# Substitutions in a minibinder against ParE

The target was the plasmid stabilization system protein ParE from Mucilaginibacter.

Target sequence: MHFDVIFSDEADDTFECIGEQIMAKWSEKELKEFRRRAYKVTEIISKFPLIFQAVNKAQTVRKAFVHKNCSMFYRVGDTYIEVLFFWDNRQDPIFL

Starting binder sequence: MSKELKEVIKMIKENLELDPNSHSPEFINLLKAAKEYLKKEKYGKASKKLKKKVEPRSLEGIKRLAVVLDIYKEIKARKANQ

Predicted starting complex, target first:
């Protein structure tokens, strides 16, 4: 089964924000690698929606590492996956 | 090994290195079912319940999942000291 992957508005915003931080502190090379990693995560969860652990009691929000310093949070609908937001792991976790 | 399989394995290794509990029980049970299926179906002995767990995957897809299980176990064993 191959689930369609959609980005919420917050996912788009946090993805762009992290990308801007990478470009400001590092370079376009690191930004391209970050984007490549994020897209690979979406490809894998599209094929295996339940591959990564749920992080909330309701088992509705799941976390995948994009990078040691960045996680992607997503939910699995009936036929689609919604990417909810990206998080900088150097900050305290929001949802635990 | 296909490029797609190599990328899946790399992703699994990276997530396990960051958090040994990063993968769900549902995924691990799928890997285990794939390996059991290959063992039993070689002799036509896979149960209807077992076949259902691995569908709709091709035989090649099931073989790839069995490889992933072996790699997962190896990584977990090495990290047991952390």
């Amino acid at each position: 089964m191959h689930f369609d992957v959609i980005f919420s508005d917050e996912a788009d915003d946090t993805f762009e924000c992290i990308g801007e931080q990478i470009m400001a502190k590092w370079s376009e090379k690191e930004l391209k690698e970050f984007r490549r990693r994020a897209y690979k995560v979406t490809e894998i969860i599209s094929k295996f929606p339940l591959i990564f652990q749920a992080v909330n009691k309701a088992q509705t929000v799941r976390k995948a590492f994009v990078h040691k310093n960045c996680s992607m949070f997503y939910r699995v609908g009936d036929t689609y996956i919604e990417v909810l937001f990206f998080w900088d792991n150097r900050q305290d976790p929001i949802f635990l | 090994m296909s490029k797609e399989l190599k990328e899946v394995i790399k992703m699994i290794k990276e997530n396990l290195e960051l958090d040994p509990n990063s993968h769900s029980p549902e995924f691990i049970n799928l890997l285990k079912a794939a390996k059991e299926y290959l063992k039993k179906e070689k002799y036509g002995k896979a149960s209807k319940k077992l076949k259902k767990k691995v569908e709709p995957r091709s035989l090649e897809g099931i073989k790839r999942l069995a490889v992933v299980l072996d790699i997962y176990k190896e990584i977990k064993a090495r990290k047991a000291n952390q």

All structures and changes in binding described here came from a computational model that judged predicted interfaces, and none was measured.

## Trial 1: E7Q

The starting binder served as the first template, the best design so far on which each trial was built. E7Q removed the charge from its Glu7, which lay in helix 1 against target Lys40. The substitution was predicted to destabilize the complex and was dropped. The variant could not be placed reliably, so lost attraction to the lysine was only a plausible explanation.

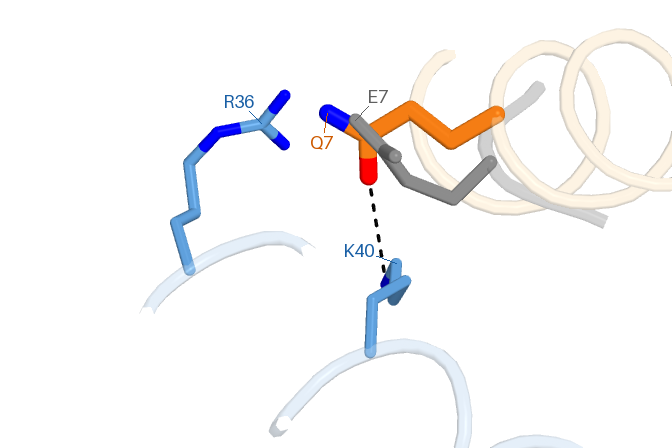
E7Q near target Arg36 and Lys40, with the old side chain in gray, the new one in orange and target residues in blue. The close-ups each come from a single predicted structure, whose polar contacts are dashed; a bond that most other predictions lack is treated as absent in the text.

## Trial 2: H23M and L30K

Binder His23, in the loop after helix 1, rested on target Ile51 and Phe52, while Leu30 in helix 2 touched target Phe48. With methionine and lysine in their places, the variant came out behind in the prediction. No dependable pose emerged. A charge beside Phe48 may have been costly, but its effect could not be separated from the methionine's.

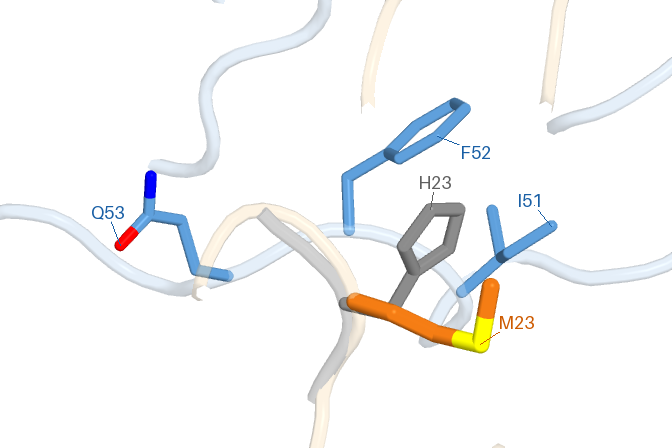
H23M with target Ile51, Phe52 and Gln53.

## Trial 3: V8Q, S22A and H23L

In the binder, Val8 of helix 1 grazed target Ile44, Ser22 made a backbone-to-backbone hydrogen bond with target Gln53, and His23 lay on target Ile51 and Phe52. Together, the three substitutions were predicted to stabilize the complex greatly, and the variant became the template.

Gln8 packed against Ile44, Ala22 kept the backbone bond, and Leu23 took over the histidine's contacts. Binder Met11 and Ile12 also reached target Arg37 and Ile51, respectively, and binder Lys10 no longer sat close to the like-charged target Arg36. Leucine probably suited its nonpolar partners better than histidine had, although no substitution was tested alone.

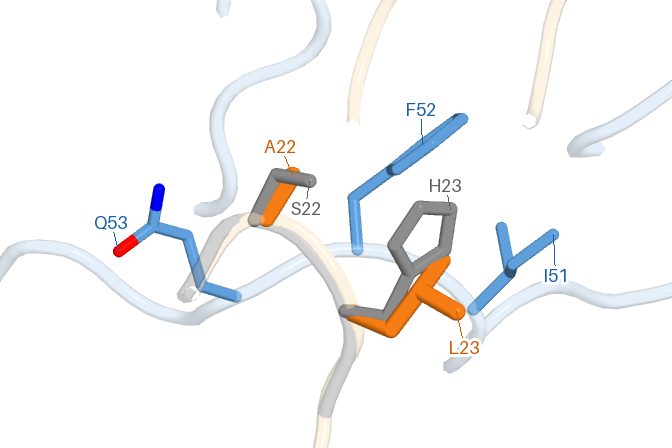
H23L and S22A beside target Ile51, Phe52 and Gln53.

## Trial 4: Q8L and A22L

Leucines replaced binder Gln8, which touched target Ile44, and Ala22, whose backbone paired with target Gln53. The prediction put this variant behind the template. Leu8 still met Ile44, and Leu22 added contacts with target Phe52 and Phe65. However, binder Asp19 lost its hydrogen bond to Gln53, and binder Glu26 left target Leu50. The extra packing may have come at the cost of the loop's fit.

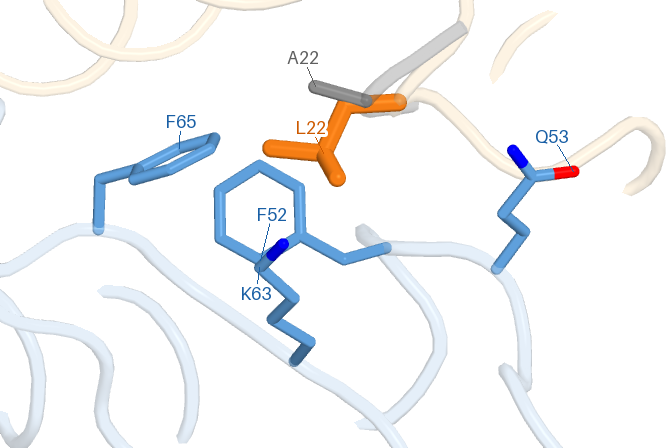
A22L with target Phe52, Gln53, Lys63 and Phe65.

## Trial 5: N15P

Binder Asn15, in helix 1, lay against target Phe52 and Phe65 and hydrogen-bonded to the Phe65 backbone. Proline here was predicted to destabilize the complex severely. It kept only the packing on Phe65, and binder Asp19 lost its hold on target Gln53 and Phe65. Proline cannot donate a hydrogen bond and tends to distort helices, and both properties probably mattered.

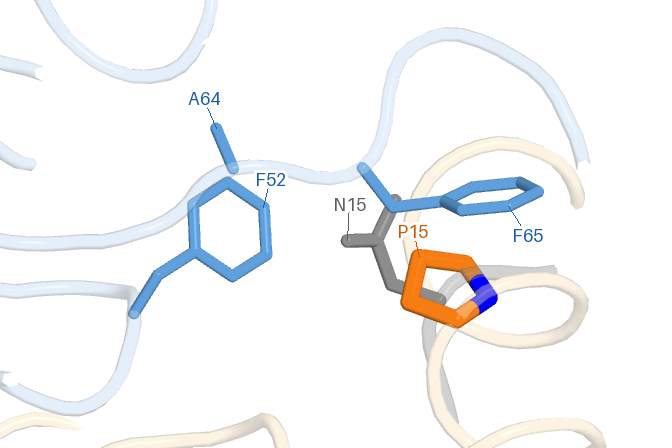
N15P beside target Phe52, Ala64 and Phe65.

## Trial 6: Q8Y, L18Y and N21L

Tyrosines replaced binder Gln8, on target Ile44, and Leu18, which met target Phe65 and Lys68 from the end of helix 1. Loop residue Asn21, just brushing target Gln53, became leucine. The combination came out far behind in the prediction.

Tyr8 hydrogen-bonded to target Glu43 and Tyr18 to target Asn89, while Leu21 stayed peripheral. The Lys68 contact disappeared, as did the packing of binder Asp19 on Phe65. The new hydrogen bonds apparently did not offset a poorer fit around Phe65.

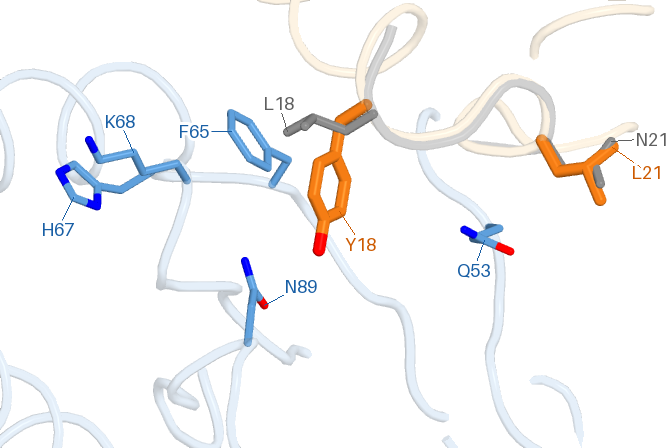
L18Y and N21L with target Gln53, Phe65, His67, Lys68 and Asn89.

## Trial 7: N15D, L18R and N21D

Charges went into three binder positions: Asn15, on target Phe52 and Phe65; Leu18, on target Phe65 and Lys68; and Asn21, at the edge of target Gln53. A large destabilization was predicted. Asp15 traded its predecessor's contacts for a salt bridge with target Arg37, while Arg18 brought a positive charge near that same arginine. Repulsion and aspartate's lack of a side-chain hydrogen-bond donor were both likely contributors.

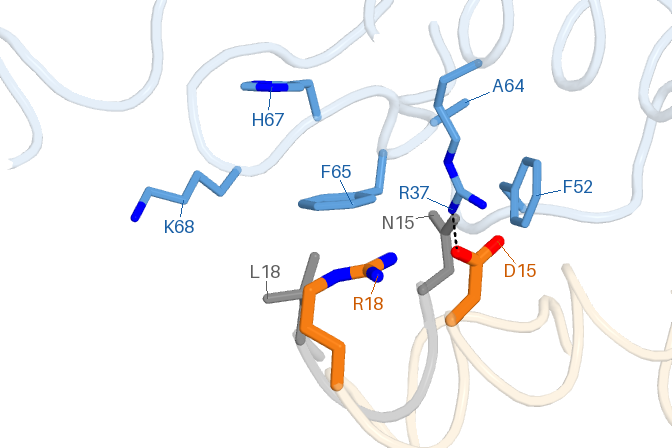
N15D and L18R among target Arg37, Phe52, Ala64, Phe65, His67 and Lys68.

## Trial 8: L18F and L23F

Two binder leucines became phenylalanine: Leu18, next to target Phe65 and Lys68, and Leu23, next to target Ile51 and Phe52. In the prediction, the pair fell far behind the template. Phe23 kept both partners, but Phe18 kept only Phe65, and binder Asp19 came away from target Gln53 and Phe65. The rings may have been too bulky for spaces that accommodated leucine.

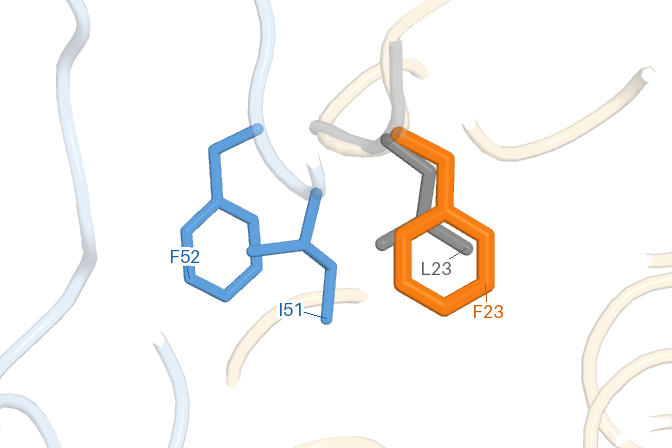
L23F against target Ile51 and Phe52.

## Trial 9: R64M

Binder Arg64, in helix 4, had no consistent contact with the target. Changing it to methionine was predicted to stabilize the complex, and the substitution was carried into the template. Met64 packed on target Phe48, joining binder Phe27, Leu30 and Leu65, and binder Gln8 gained a hydrogen bond to target Lys47. A flexible, nonpolar side chain probably extended the hydrophobic cluster around that ring.

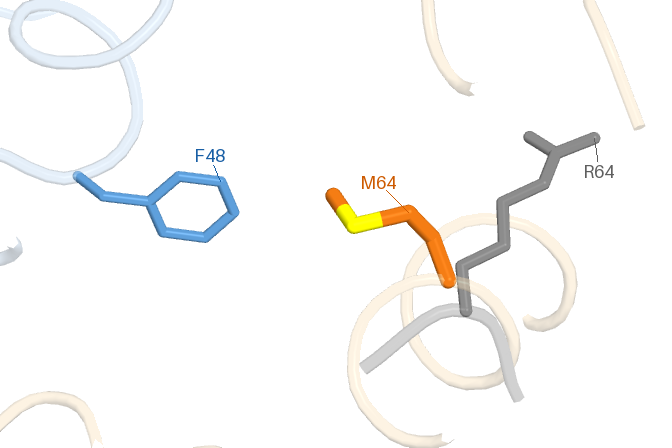
R64M beside target Phe48.

## Trial 10: N15Y and F27Y

Tyrosine replaced both binder Asn15, with its contacts to target Phe52 and Phe65, and Phe27, which lay in helix 2 against target Phe48 and Ile51. This variant came out far behind in the prediction. Its placement was too uncertain for contacts to be read. Crowding at position 15 or a hydroxyl in a nonpolar patch at position 27 could have been responsible.

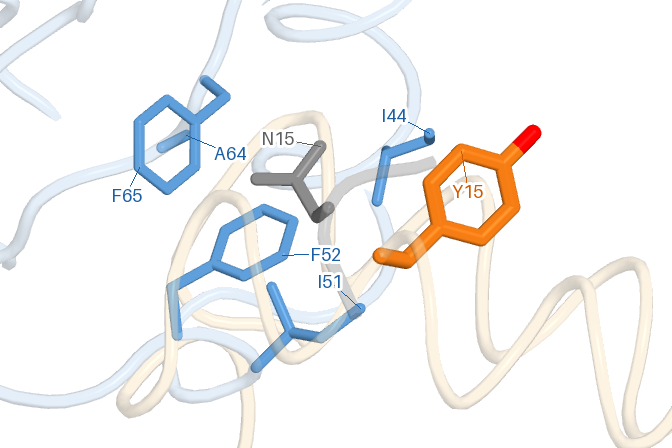
N15Y, with the variant laid onto the earlier design's pose, near target Ile44, Ile51, Phe52, Ala64 and Phe65.

## Trial 11: L5F and A22E

Binder Leu5, early in helix 1, only skimmed target Lys47, and Ala22 held target Gln53 through its backbone. The two substitutions were predicted to destabilize the complex strongly. Phe5 found no lasting partner, whereas Glu22 kept the backbone bond, packed on target Phe52 and Phe65, and hydrogen-bonded to the Phe65 backbone. Meanwhile binder Gln8 lost target Ile44 and Lys47, and binder Met11 lost target Val41, suggesting that helix 1 sat less well.

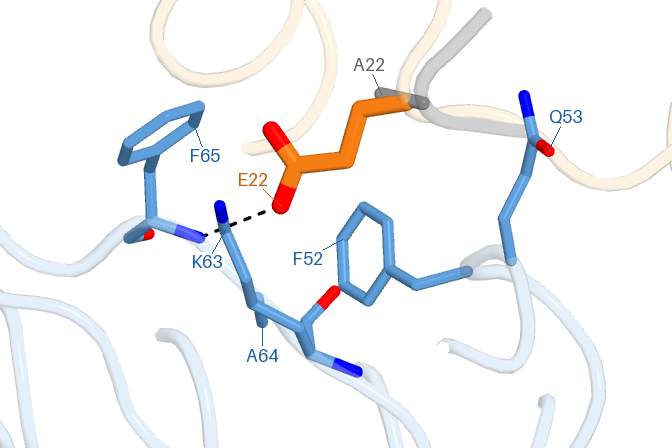
A22E with target Phe52, Gln53, Lys63, Ala64 and Phe65.

## Trial 12: Q8K and E26R

Binder Gln8, which touched target Ile44 and hydrogen-bonded to Lys47, became lysine. Glu26, in helix 2 against target Leu50, became arginine. The prediction left this pair far behind. Both new side chains kept the packing, but Lys8 now faced Lys47 with a like charge in place of a hydrogen bond. Repulsion from this basic target helix was a likely cause, though Arg26 may have contributed.

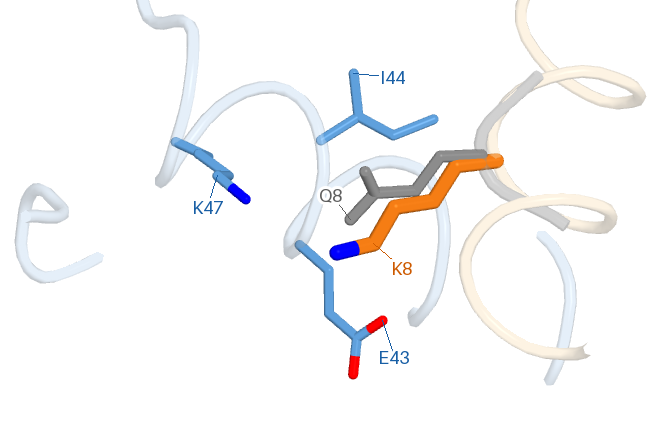
Q8K near target Glu43, Ile44 and Lys47.

## Trial 13: N15Y, L18M and A22V

This trial changed binder Asn15 and Leu18, both on target Phe65, along with Ala22, the backbone partner of target Gln53. The set was predicted to destabilize the complex by a wide margin. Tyr15 reproduced the asparagine's contacts, hydrogen bond included, and Val22 kept its backbone bond. Met18 lacked the leucine's contact with target Lys68, while binder Asp19 and Leu23 lost packing on target Phe65 and Phe52, respectively. With gains elsewhere, the contacts did not readily explain so large a loss.

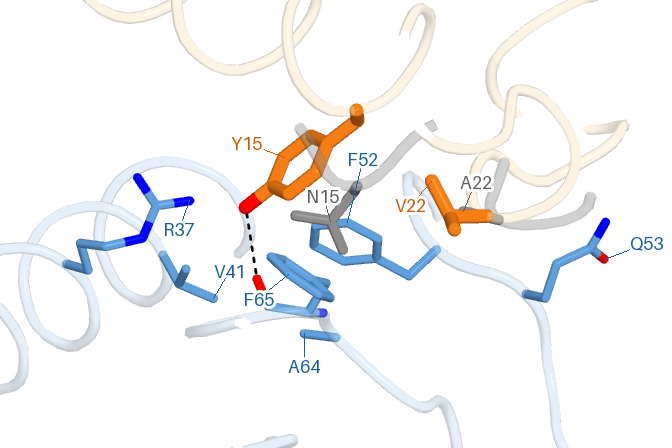
N15Y and A22V with target Arg37, Val41, Phe52, Gln53, Ala64 and Phe65.

## Trial 14: M11T, N15L and R57L

Binder Met11 reached from helix 1 across target Arg37, Lys40, Val41 and Ile44, Asn15 held the backbone of target Phe65, and loop residue Arg57 grazed target Phe48. With all three replaced, the design came out far behind in the prediction.

The binder shifted on the target. Leu57 packed on Phe48, but neither Thr11 nor Leu15 made a stable contact. Threonine's short reach and leucine's lack of a polar group probably loosened helix 1.

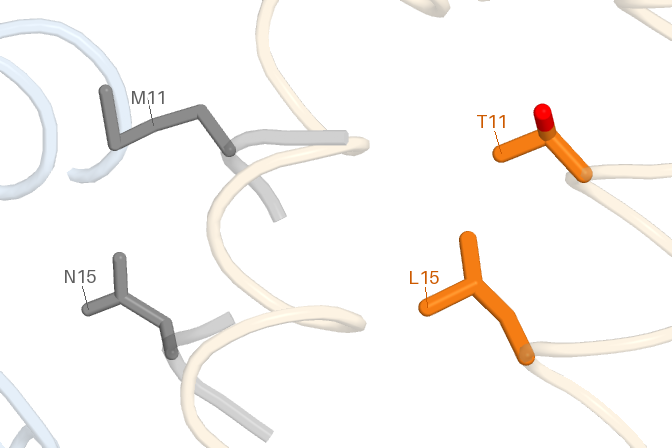
M11T and N15L, with the old binder laid onto the new pose and no target residue near enough to be drawn.

## Trial 15: Q8V and A22H

Binder Gln8, in contact with target Ile44 and Lys47, went back to valine, and Ala22, paired with target Gln53, became histidine. The model predicted a strongly destabilized complex and gave no trustworthy pose. Valine could not have supplied glutamine's side-chain hydrogen bond, and histidine may have crowded the loop, but neither explanation could be checked.

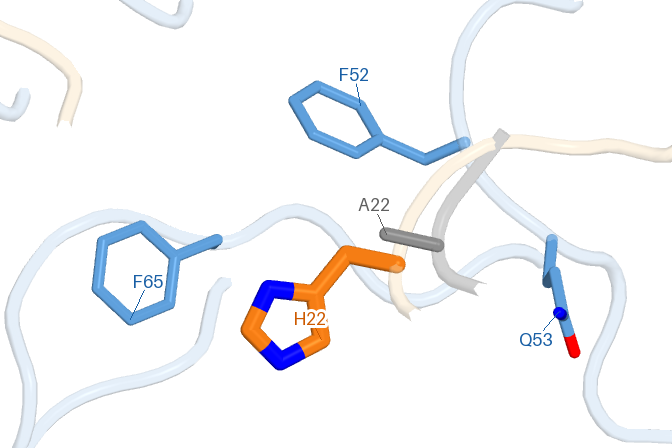
A22H near target Phe52, Gln53 and Phe65.

## Trial 16: Q8W and R57Y

Aromatic residues replaced binder Gln8, on target Ile44 and Lys47, and Arg57, at the fringe of target Phe48. The variant came out ahead in the prediction and became the template. Trp8 spread across target Glu43, Ile44, Lys47 and Phe48, and Tyr57 packed on Lys47 and Phe48. Broad ring surfaces seemed to outweigh the lost hydrogen bond to Lys47, although the credit could not be divided between them.

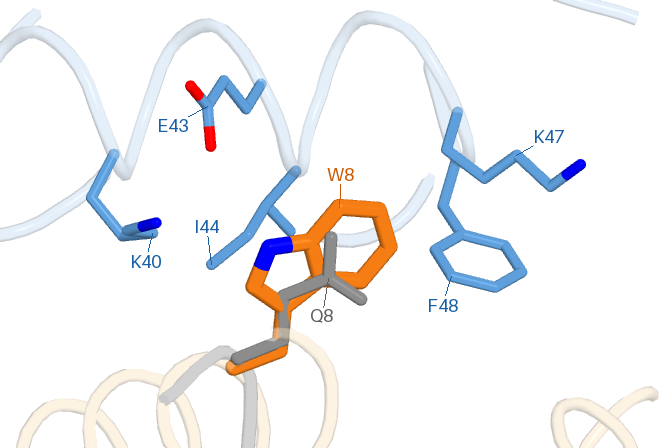
Q8W with target Lys40, Glu43, Ile44, Lys47 and Phe48.

## Trial 17: N15L, L23F and P56S

The binder residues changed here were Asn15, on target Phe52 and Phe65; Leu23, on target Ile51 and Phe52; and loop residue Pro56, lightly touching target Lys47. The substitutions were predicted to destabilize the complex greatly. Phe23 kept its partners, but the binder moved, Leu15 and Ser56 had no persistent contacts, and binder Trp8 lost target Glu43 and Lys47. The shift echoed trial 14, which implicated the shared N15L without isolating it.

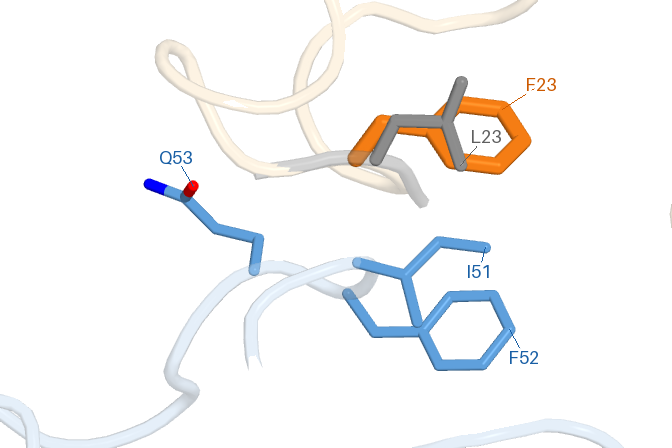
L23F beside target Ile51, Phe52 and Gln53.

## Trial 18: W8Y, L18E and L30Q

Binder Trp8 covered target Glu43, Ile44, Lys47 and Phe48, Leu18 met target Phe65 and Lys68, and Leu30 lay on Phe48. Their replacement put the design behind in the prediction, and the template stood. Tyr8 hydrogen-bonded to Glu43 and Lys47 but did not pack on Phe48, which Gln30 scarcely reached. Glu18 retained only Phe65. Reduced nonpolar cover on Phe48 was one likely cost.

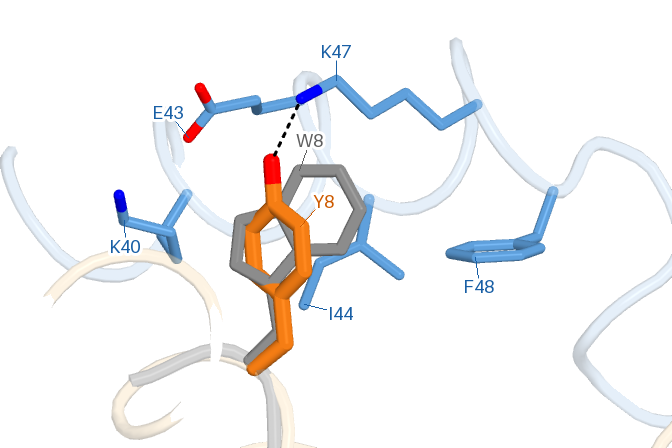
W8Y with target Lys40, Glu43, Ile44, Lys47 and Phe48.

## The design with V8W, S22A, H23L, R57Y and R64M

The best design of the series was the variant from trial 16, which also carried substitutions from trials 3 and 9. It came out far ahead of the start in the prediction, with a confidently modelled interface.

Final binder sequence: MSKELKEWIKMIKENLELDPNALSPEFINLLKAAKEYLKKEKYGKASKKLKKKVEPYSLEGIKMLAVVLDIYKEIKARKANQ

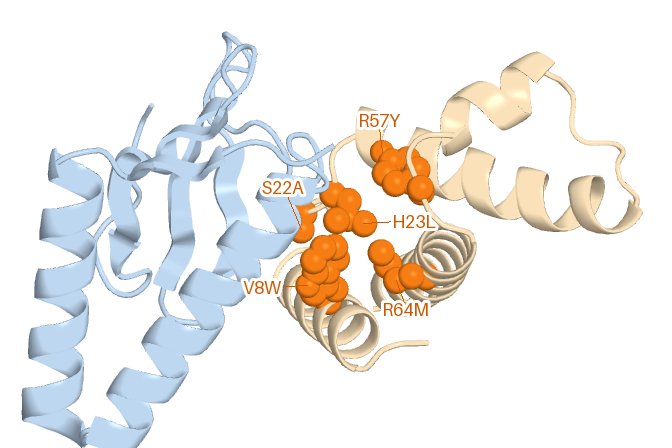
The whole final complex, with the target in pale blue, the binder in pale orange and the side chains that differ from the start as orange spheres.

## What the predictions favored against ParE

Along the target helix, the predictions favored broad nonpolar packing flanked by acidic residues. Binder Trp8 and Met11 covered target Ile44 and its neighbors, while binder Glu7 and Glu14 formed salt bridges with target Lys40 and Arg37. Target Phe48 was best surrounded by aromatic and other hydrophobic side chains, supplied by binder Trp8, Phe27, Leu30, Tyr57, Met64 and Leu65. Of these, only Met64 had its benefit shown by a single substitution.

Around target Phe52 and Phe65, the preference was for modest size and backbone hydrogen bonds. The favored binder had asparagine at 15, leucine at 18 and 23, and alanine at 22. Its Asp19 and Ala22 bonded to target Gln53, and its Ser24 to the backbone of target Leu50 and Ile51.

The predictions argued most consistently against replacing binder Asn15, since every variant that did so fell far behind. Designs that replaced Leu18 or enlarged Ala22 also lost, though always with other substitutions present, as did those with a positive charge at binder position 8 or a polar residue at 30. Extra contacts seldom helped in the prediction when they came at the expense of existing ones along helix 1 and the loop that followed it.